# Nanobody variants against an antibiotic biosynthesis monooxygenase from Alcaligenaceae

Target sequence: MFVNLIYFPEIKKGKEEAFLAWFDESNRRLSSFPGFVRRTLLEPVSAGQYVGLIEHASKKTFMDMHHSPTQAELRMLGRSIFDGEPDPQFYEIVRGV

Starting nanobody, numbered sequentially along the chain: QVQLVETGGGLVQAGGSLRLSCAASGRTFSIATMAWFRQAPGTEREFVALINRDGRAKYADSVKGRFVISRDNDKNMAYLQMNSLKSEDTAIYYCGASIYDAFGYGYHEGYYMYWGQGTQVTVSS

In silico complex, binder last:
């Protein structure tokens, strides 16, 4: 199972509610793609950055979704929220319960 | 519907320089990100550099300070100026492009939707 850990950059002043709404809308619109498993937003326990935890059946199904017009629209909307760009890191799950 | 053609590869002595060019044709006004990757025999394709439409660039650590990526949006060209070449820079260099802004994903070869056929760079020592 493929995992994308997205480290979000600093949220623009006054945009935290917009960021949370944007992530929820992304969940709603992207959950219908083949290979979707789960999307989770992690808040830092102390000061720091939000992290998106994105799970897909495979790297291929993730990249097919990522190349979609739907994902492109969501990325464009996201640019008004952040100072900078997300930092996605890719993983495979090899152990779990 | 984007075609990419790399030129400028060749044989060069260590410490020398080369400039690679990537010409895009077709629906080129929609290209948001252009990049260079390279592949040595027996390895996976490795990120070298990317440049977005507004000219912001990012580099692999191994080439920082030696390579400079640029683009000419009017001509739909990307360039890679390679200076202080080393034998470990020997590879086939591929130009990649996507119609979507990378938004952090440009280090990953799977992000790019279009690829050229590659141009060989050989650095002799």
């Amino acid at each position: 199972m493929f995992v994308n850990l997205i480290y979000f950059p600093e949220i623009k002043k006054g945009k935290e509610e917009a960021f949370l709404a944007w992530f929820d809308e992304s969940n709603r619109r992207l959950s219908s793609f083949p290979g979707f498993v789960r999307r989770t937003l992690l808040e830092p326990v102390s000061a720091g950055q939000y992290v998106g935890l994105i799970e897909h059946a495979s790297k291929k199904t993730f990249m097919d979704m990522h190349h979609s017009p739907t994902q492109a629209e969501l990325r464009m909307l996201g640019r008004s929220i952040f100072d900078g760009e997300p930092d996605p890191q890719f993983y495979e799950i090899v152990r779990g319960v | 519907q984007v075609q990419l053609v790399e030129t400028g590869g060749g044989l060069v002595q260590a410490g020398g320089s080369l400039r690679l060019s990537c010409a895009a044709s077709g629906r080129t006004f929609s290209i948001a990100t252009m990049a260079w990757f390279r592949q040595a025999p027996g390895t996976e394709r490795e990120f070298v550099a990317l440049i977005n439409r507004d000219g912001r660039a990012k580099y692999a650590d191994s080439v920082k300070g030696r390579f400079v990526i640029s683009r000419d949006n009017d001509k739909n060209m990307a360039y890679l100026q390679m200076n202080s070449l080393k034998s470990e820079d020997t590879a086939i260099y591929y130009c990649g492009a996507s119609i979507y802004d990378a938004f952090g994903y440009g280090y990953h070869e799977g992000y790019y939707m279009y690829w050229g056929q590659g141009t060989q760079v050989t650095v002799s020592s």

All structures here were computed, so every effect on binding is a prediction rather than a measurement.

## CDR3 at the target's strands and Arg75–Pro86 stretch

With p.His108Met in the starting nanobody, the first template, predicted affinity was lower. His108, in CDR3, had hydrogen-bonded to the backbone of target Pro88 and rested against Phe90, both strand residues. Methionine cannot donate that bond, which may explain why the model could not place the variant reliably.

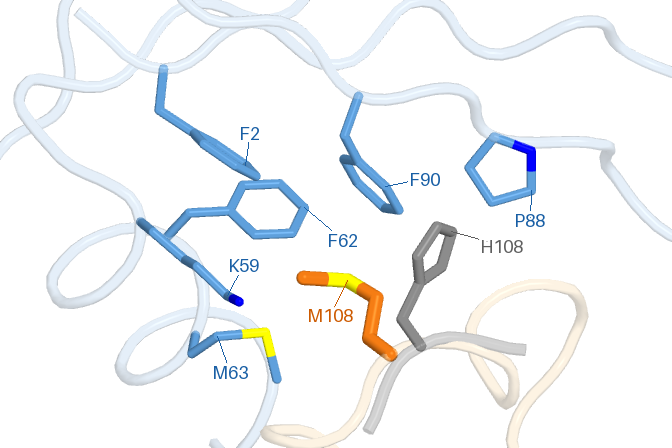
Binder p.His108Met near target Pro88 and Phe90, with the old side chain gray, the new one orange and target residues blue. Here and below, any dashes link polar atoms that lie close in one sampled model; the text follows the consensus of the predictions, so the two can differ.

The replacement p.His108Thr was predicted to be strongly deleterious, again leaving the binding position uncertain. Threonine can donate a hydrogen bond, but is probably too short to reach the target's Pro88 backbone and cover Phe90. His108 stayed.

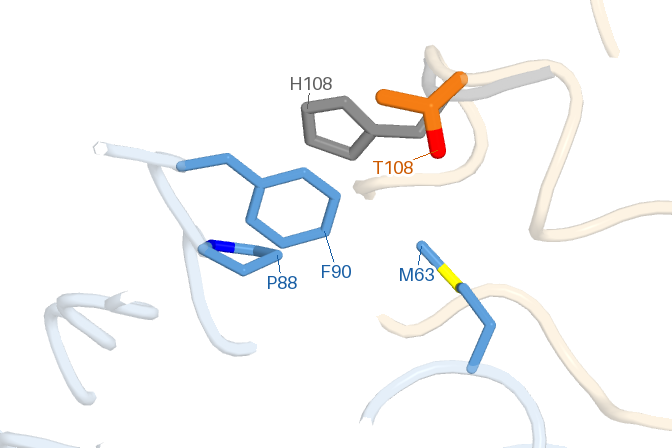
Binder p.His108Thr, overlaid on the template's pose, with target Met63, Pro88 and Phe90.

Elsewhere in CDR3, p.Phe103Met was predicted to bind much worse. Phe103 had lain against the target's helical Arg75 and Arg79 and its loop residues Phe82, Glu85 and Pro86. The variant had no dependable placement, suggesting that a flexible hydrophobic chain could not stand in for the flat ring.

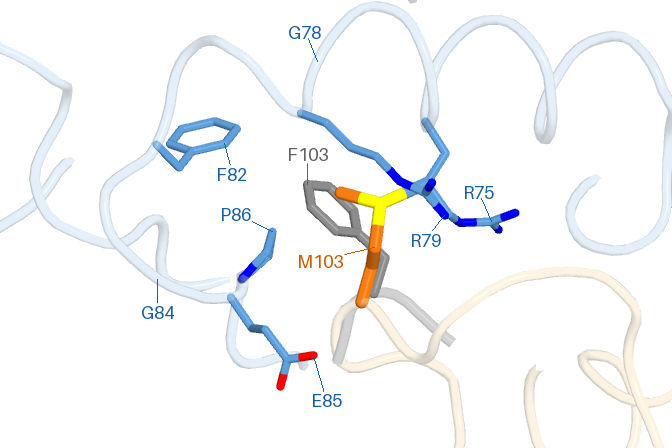
Binder p.Phe103Met among target Arg75, Arg79, Phe82, Glu85 and Pro86.

The p.Phe103Val variant was far less likely to bind, by the model, and its orientation was unresolved. Valine is short and branched, and presumably could not span the space between the target's arginines and Pro86.

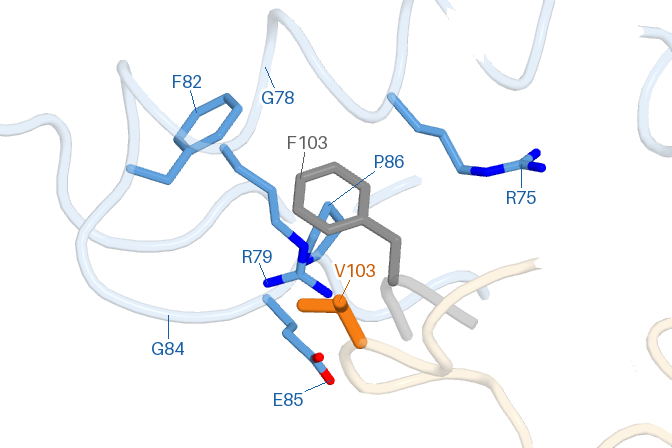
Binder p.Phe103Val, overlaid on the template's pose, with target Arg75, Arg79 and Pro86.

## CDR2 beside the target's Arg79 and Glu85

For p.Arg56Ser, predicted affinity was much higher. Arg56, in CDR2, had formed a salt bridge with target Glu85 but also sat near the like-charged Arg79. Serine made no persistent target contact, while the binder's Phe103 traded its contact with Glu85 for one with Trp22. Relief from repulsion plausibly outweighed the lost bridge. This variant became the template.

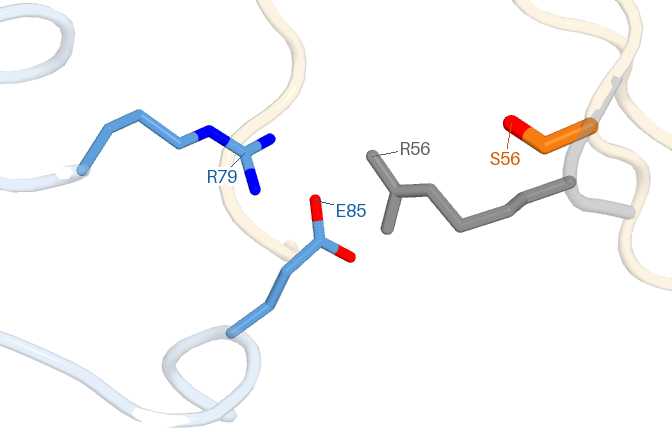
Binder p.Arg56Ser beside target Arg79 and Glu85.

## The CDR3 aromatic side chains

On the Ser56 template, p.Phe103Met was predicted to be strongly deleterious. The ring had been touching target Trp22, Arg75, Gly78, Arg79, Phe82 and Pro86, and with methionine no reliable complex emerged. The CDR2 change had evidently not relaxed the preference for phenylalanine.

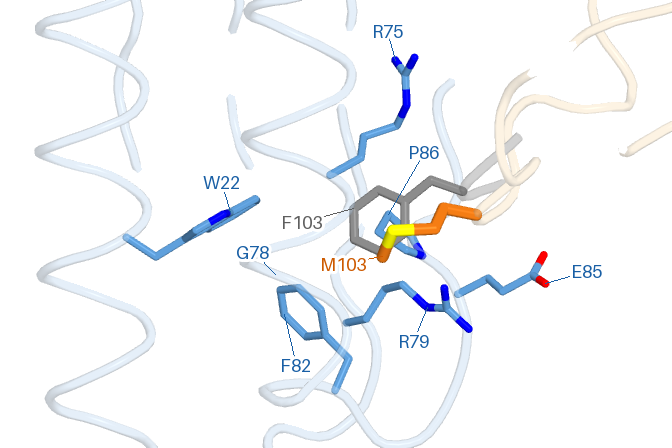
Binder p.Phe103Met among target Trp22, Arg75, Arg79, Phe82 and Pro86.

Predicted affinity was far lower with p.Tyr105His, and the model could not settle on a binding position. Tyr105 had hydrogen-bonded to the target's strand residue Asn4 while nestling against Phe62, His66, Pro88 and Phe90. Histidine's smaller, more polar ring probably could neither reach Asn4 nor fill this largely hydrophobic site.

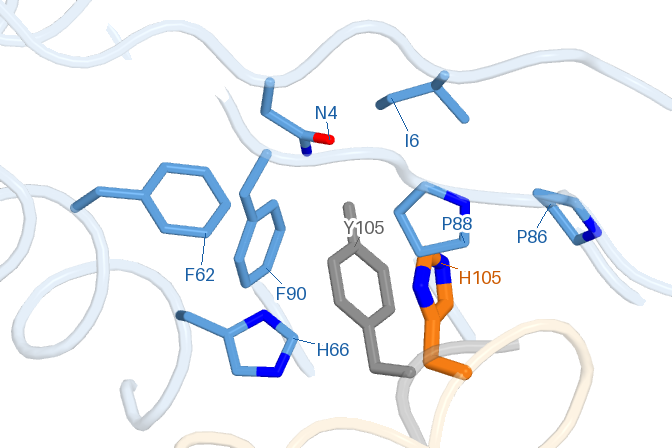
Binder p.Tyr105His, overlaid on the template's pose, with target Asn4, Phe62, His66, Pro88 and Phe90.

The p.Tyr111His variant was predicted to bind better. Tyr111 had engaged the target only through a hydrogen bond from its own backbone to the helical His67. Histidine kept this and added a hydrogen bond to His66, a likely source of the gain.

Other contacts shifted too. The binder's Tyr100 bonded to the backbone of target His67, and the Gly104 backbone bonded to Glu85. Binder Phe103 returned from Trp22 to Glu85, and Asp101 no longer sat close to that like-charged glutamate. His111 joined Ser56 in the template.

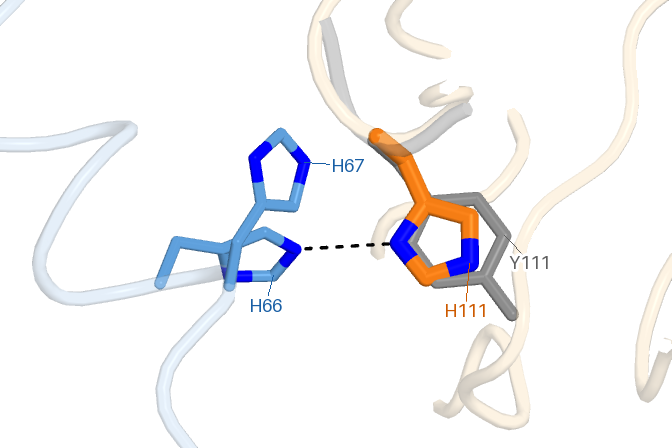
Binder p.Tyr111His beside target His66 and His67.

## CDR3 along the target's Arg79 and Glu85

The model rated p.Gly104Phe far less likely to bind and gave it no trustworthy placement. Gly104 had made a backbone hydrogen bond to target Glu85. A ring at so close an approach may have crowded the target loop or disturbed a backbone shape that suited glycine.

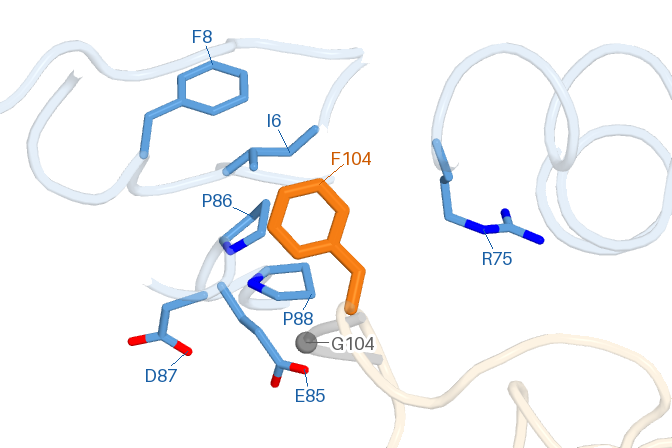
Binder p.Gly104Phe, overlaid on the template's pose, with target Glu85, Pro86, Asp87 and Pro88.

Likewise, p.Gly104Leu was predicted to bind much worse, with its position on the target uncertain. Aliphatic bulk fared like aromatic bulk, consistent with a need for little volume or a flexible backbone beside target Glu85. Gly104 was retained.

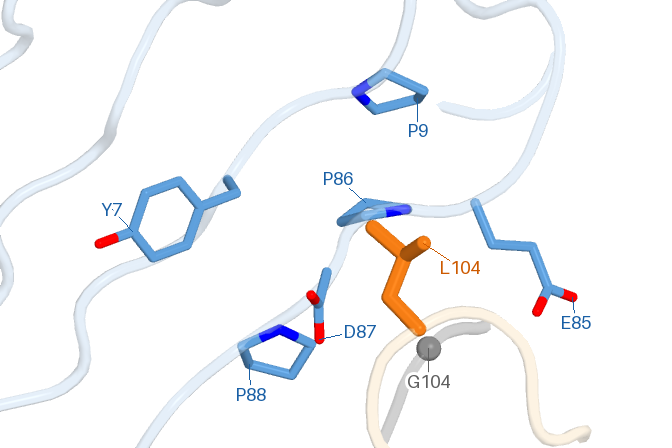
Binder p.Gly104Leu, overlaid on the template's pose, with target Glu85, Pro86, Asp87 and Pro88.

With p.Phe103Asp, predicted affinity was much lower. In place of the ring's packing on target Arg75, Arg79, Glu85 and Pro86, aspartate formed salt bridges with both arginines. It also lay near the negative Glu85, and the binder's His108 stopped packing against Pro88. The ion pairs apparently could not repay the lost packing and added repulsion.

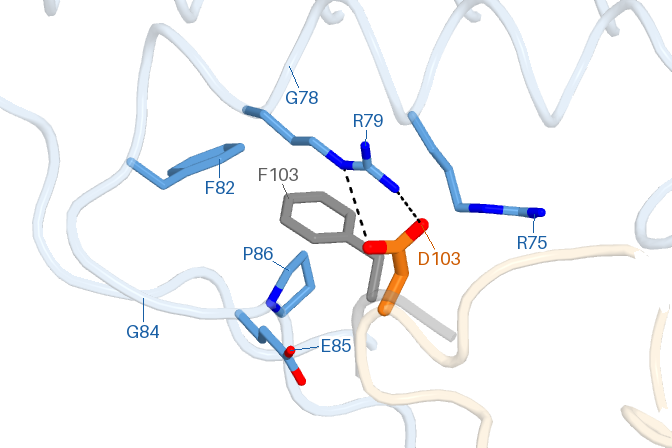
Binder p.Phe103Asp among target Arg75, Arg79, Glu85 and Pro86.

The replacement p.Phe103Tyr was predicted to be strongly deleterious and produced no well-defined complex. It preserved the ring and added only a hydroxyl, so aromaticity alone was insufficient. The site may have lacked room or a partner for that group, though the contacts did not establish this.

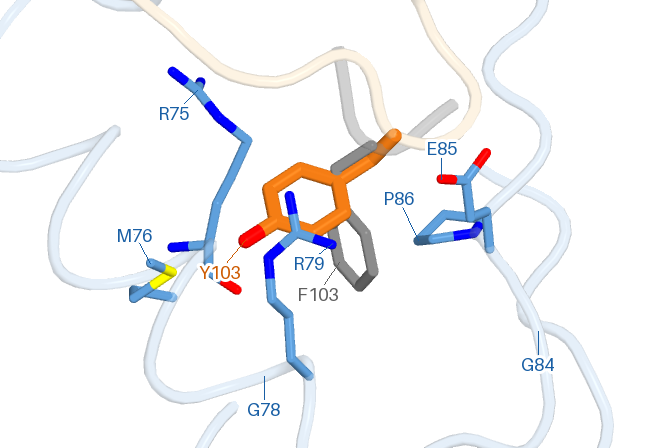
Binder p.Phe103Tyr, overlaid on the template's pose, with target Arg75, Gly78, Arg79 and Pro86.

Nearby, p.Asp101Tyr was far less likely to bind, by the model, which could not orient it reliably. Asp101 had formed a salt bridge with target Arg79. Tyrosine removed the complementary charge and added bulk, and either could have been responsible.

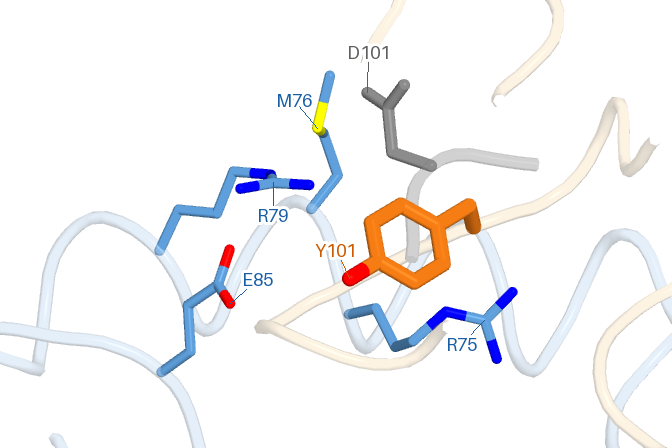
Binder p.Asp101Tyr, overlaid on the template's pose, with target Arg75, Arg79 and Glu85.

For p.Phe103Ala, predicted affinity was far lower and the placement doubtful. Cutting the side chain to a methyl group presumably left empty the space that the ring had filled between target Arg75, Arg79 and Pro86.

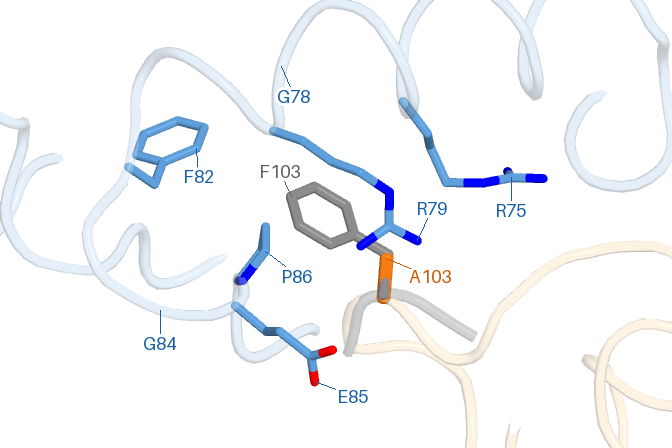
Binder p.Phe103Ala, overlaid on the template's pose, with target Arg75, Arg79 and Pro86.

The p.Phe103Glu variant was predicted to bind much worse, also without a settled position. Glutamate reaches farther than aspartate, but it too offers no flat hydrophobic face and would bring negative charge near target Glu85. Phe103 remained in the template.

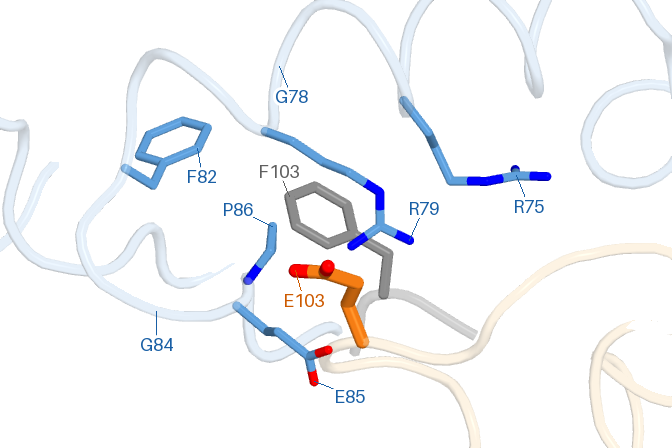
Binder p.Phe103Glu, overlaid on the template's pose, with target Arg75, Arg79 and Glu85.

## CDR3 against the target's Lys59–His67 helix

The replacement p.Gly110Val was predicted to be beneficial. Gly110 had offered only a backbone hydrogen bond to target His67. Valine preserved it and packed against Met63 and Phe90, probably covering a hydrophobic patch that glycine had left bare.

The binder's Glu109 also gained a salt bridge with target Lys59. Binder Tyr100 gave up its bond to the His67 backbone and touched Ser68, while Tyr105 lost contact with Phe62. Val110 was carried into the template.

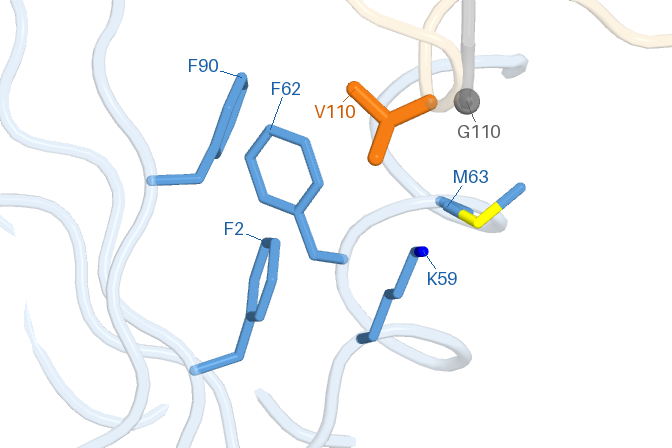
Binder p.Gly110Val near target Lys59, Met63 and Phe90.

Predicted affinity was lower with p.His111Gly. His111 had hydrogen-bonded to target His66 and, through its backbone, to His67. Glycine only grazed His67, and the binder's Tyr105 lost its packing on Arg75. Together with the tyrosine result, this suggested that histidine's bond to His66 was useful, and His111 stayed.

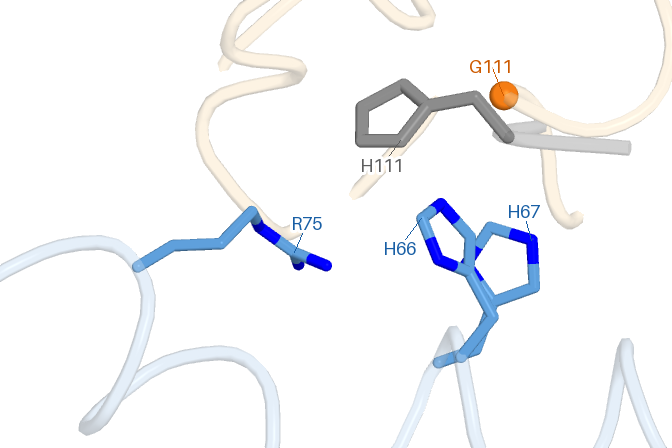
Binder p.His111Gly near target His66, His67 and Arg75.

The p.Val110Pro variant was predicted to bind much worse. Proline kept the packing on target Met63 and Phe90 and the backbone bond to His67, so local contacts did not explain the result. The binder's Phe103 did lose contact with target Gly78 and Phe82, hinting that the rigid ring had shifted CDR3. Val110 was kept.

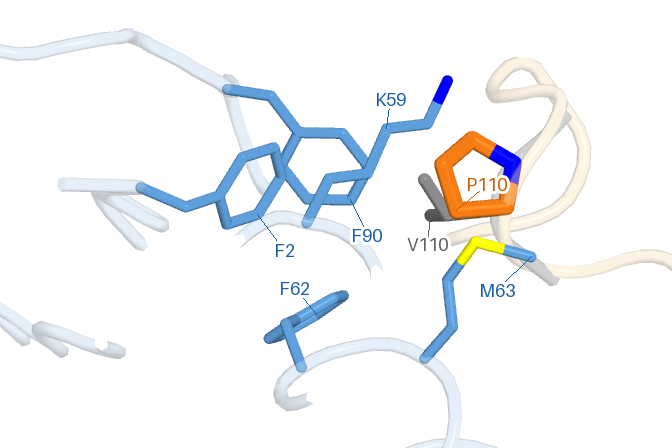
Binder p.Val110Pro near target Met63 and Phe90.

## The resulting nanobody

The best design carried p.Arg56Ser/p.Gly110Val/p.Tyr111His. Its predicted affinity was much higher than that of the starting nanobody, and its interface was modelled with confidence.

Final sequence: QVQLVETGGGLVQAGGSLRLSCAASGRTFSIATMAWFRQAPGTEREFVALINRDGSAKYADSVKGRFVISRDNDKNMAYLQMNSLKSEDTAIYYCGASIYDAFGYGYHEVHYMYWGQGTQVTVSS

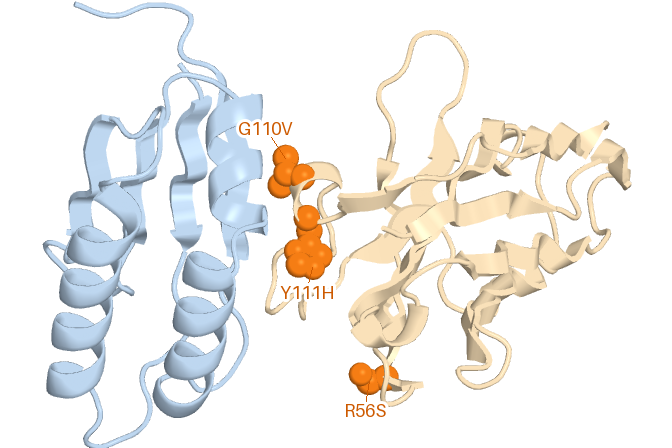
The final complex, with the target pale blue, the binder pale orange and the side chains that differ from the start as orange spheres.

## What the predictions favored

CDR3 carried most of the interface. The predictions favored phenylalanine at binder position 103, against target Arg75, Arg79 and Pro86, over every smaller, flexible, acidic or hydroxylated alternative tried. They also favored glycine at 104, tyrosine at 105 to reach target Asn4, and histidine at 108 to bond with the Pro88 backbone and cover Phe90.

Along the target's Lys59–His67 helix, the model preferred a compact hydrophobic valine at binder position 110, on Met63 and Phe90, and a hydrogen-bonding histidine at 111, beside His66. Binder Tyr100 and Met113 also packed on target His67 but were never varied.

Charge was best placed selectively, with aspartate at binder position 101 facing target Arg79 and a small neutral residue at 56. Binder Lys58 and Glu109 paired with target Glu85 and Lys59, respectively, although neither was tested.

The predictions argued against arginine at binder position 56, bulk at 104, proline at 110, and trading the ring at 103 for salt bridges. At both 56 and 103, a side chain that formed an ion pair while sitting near a like charge fared worse than the neutral residue retained there.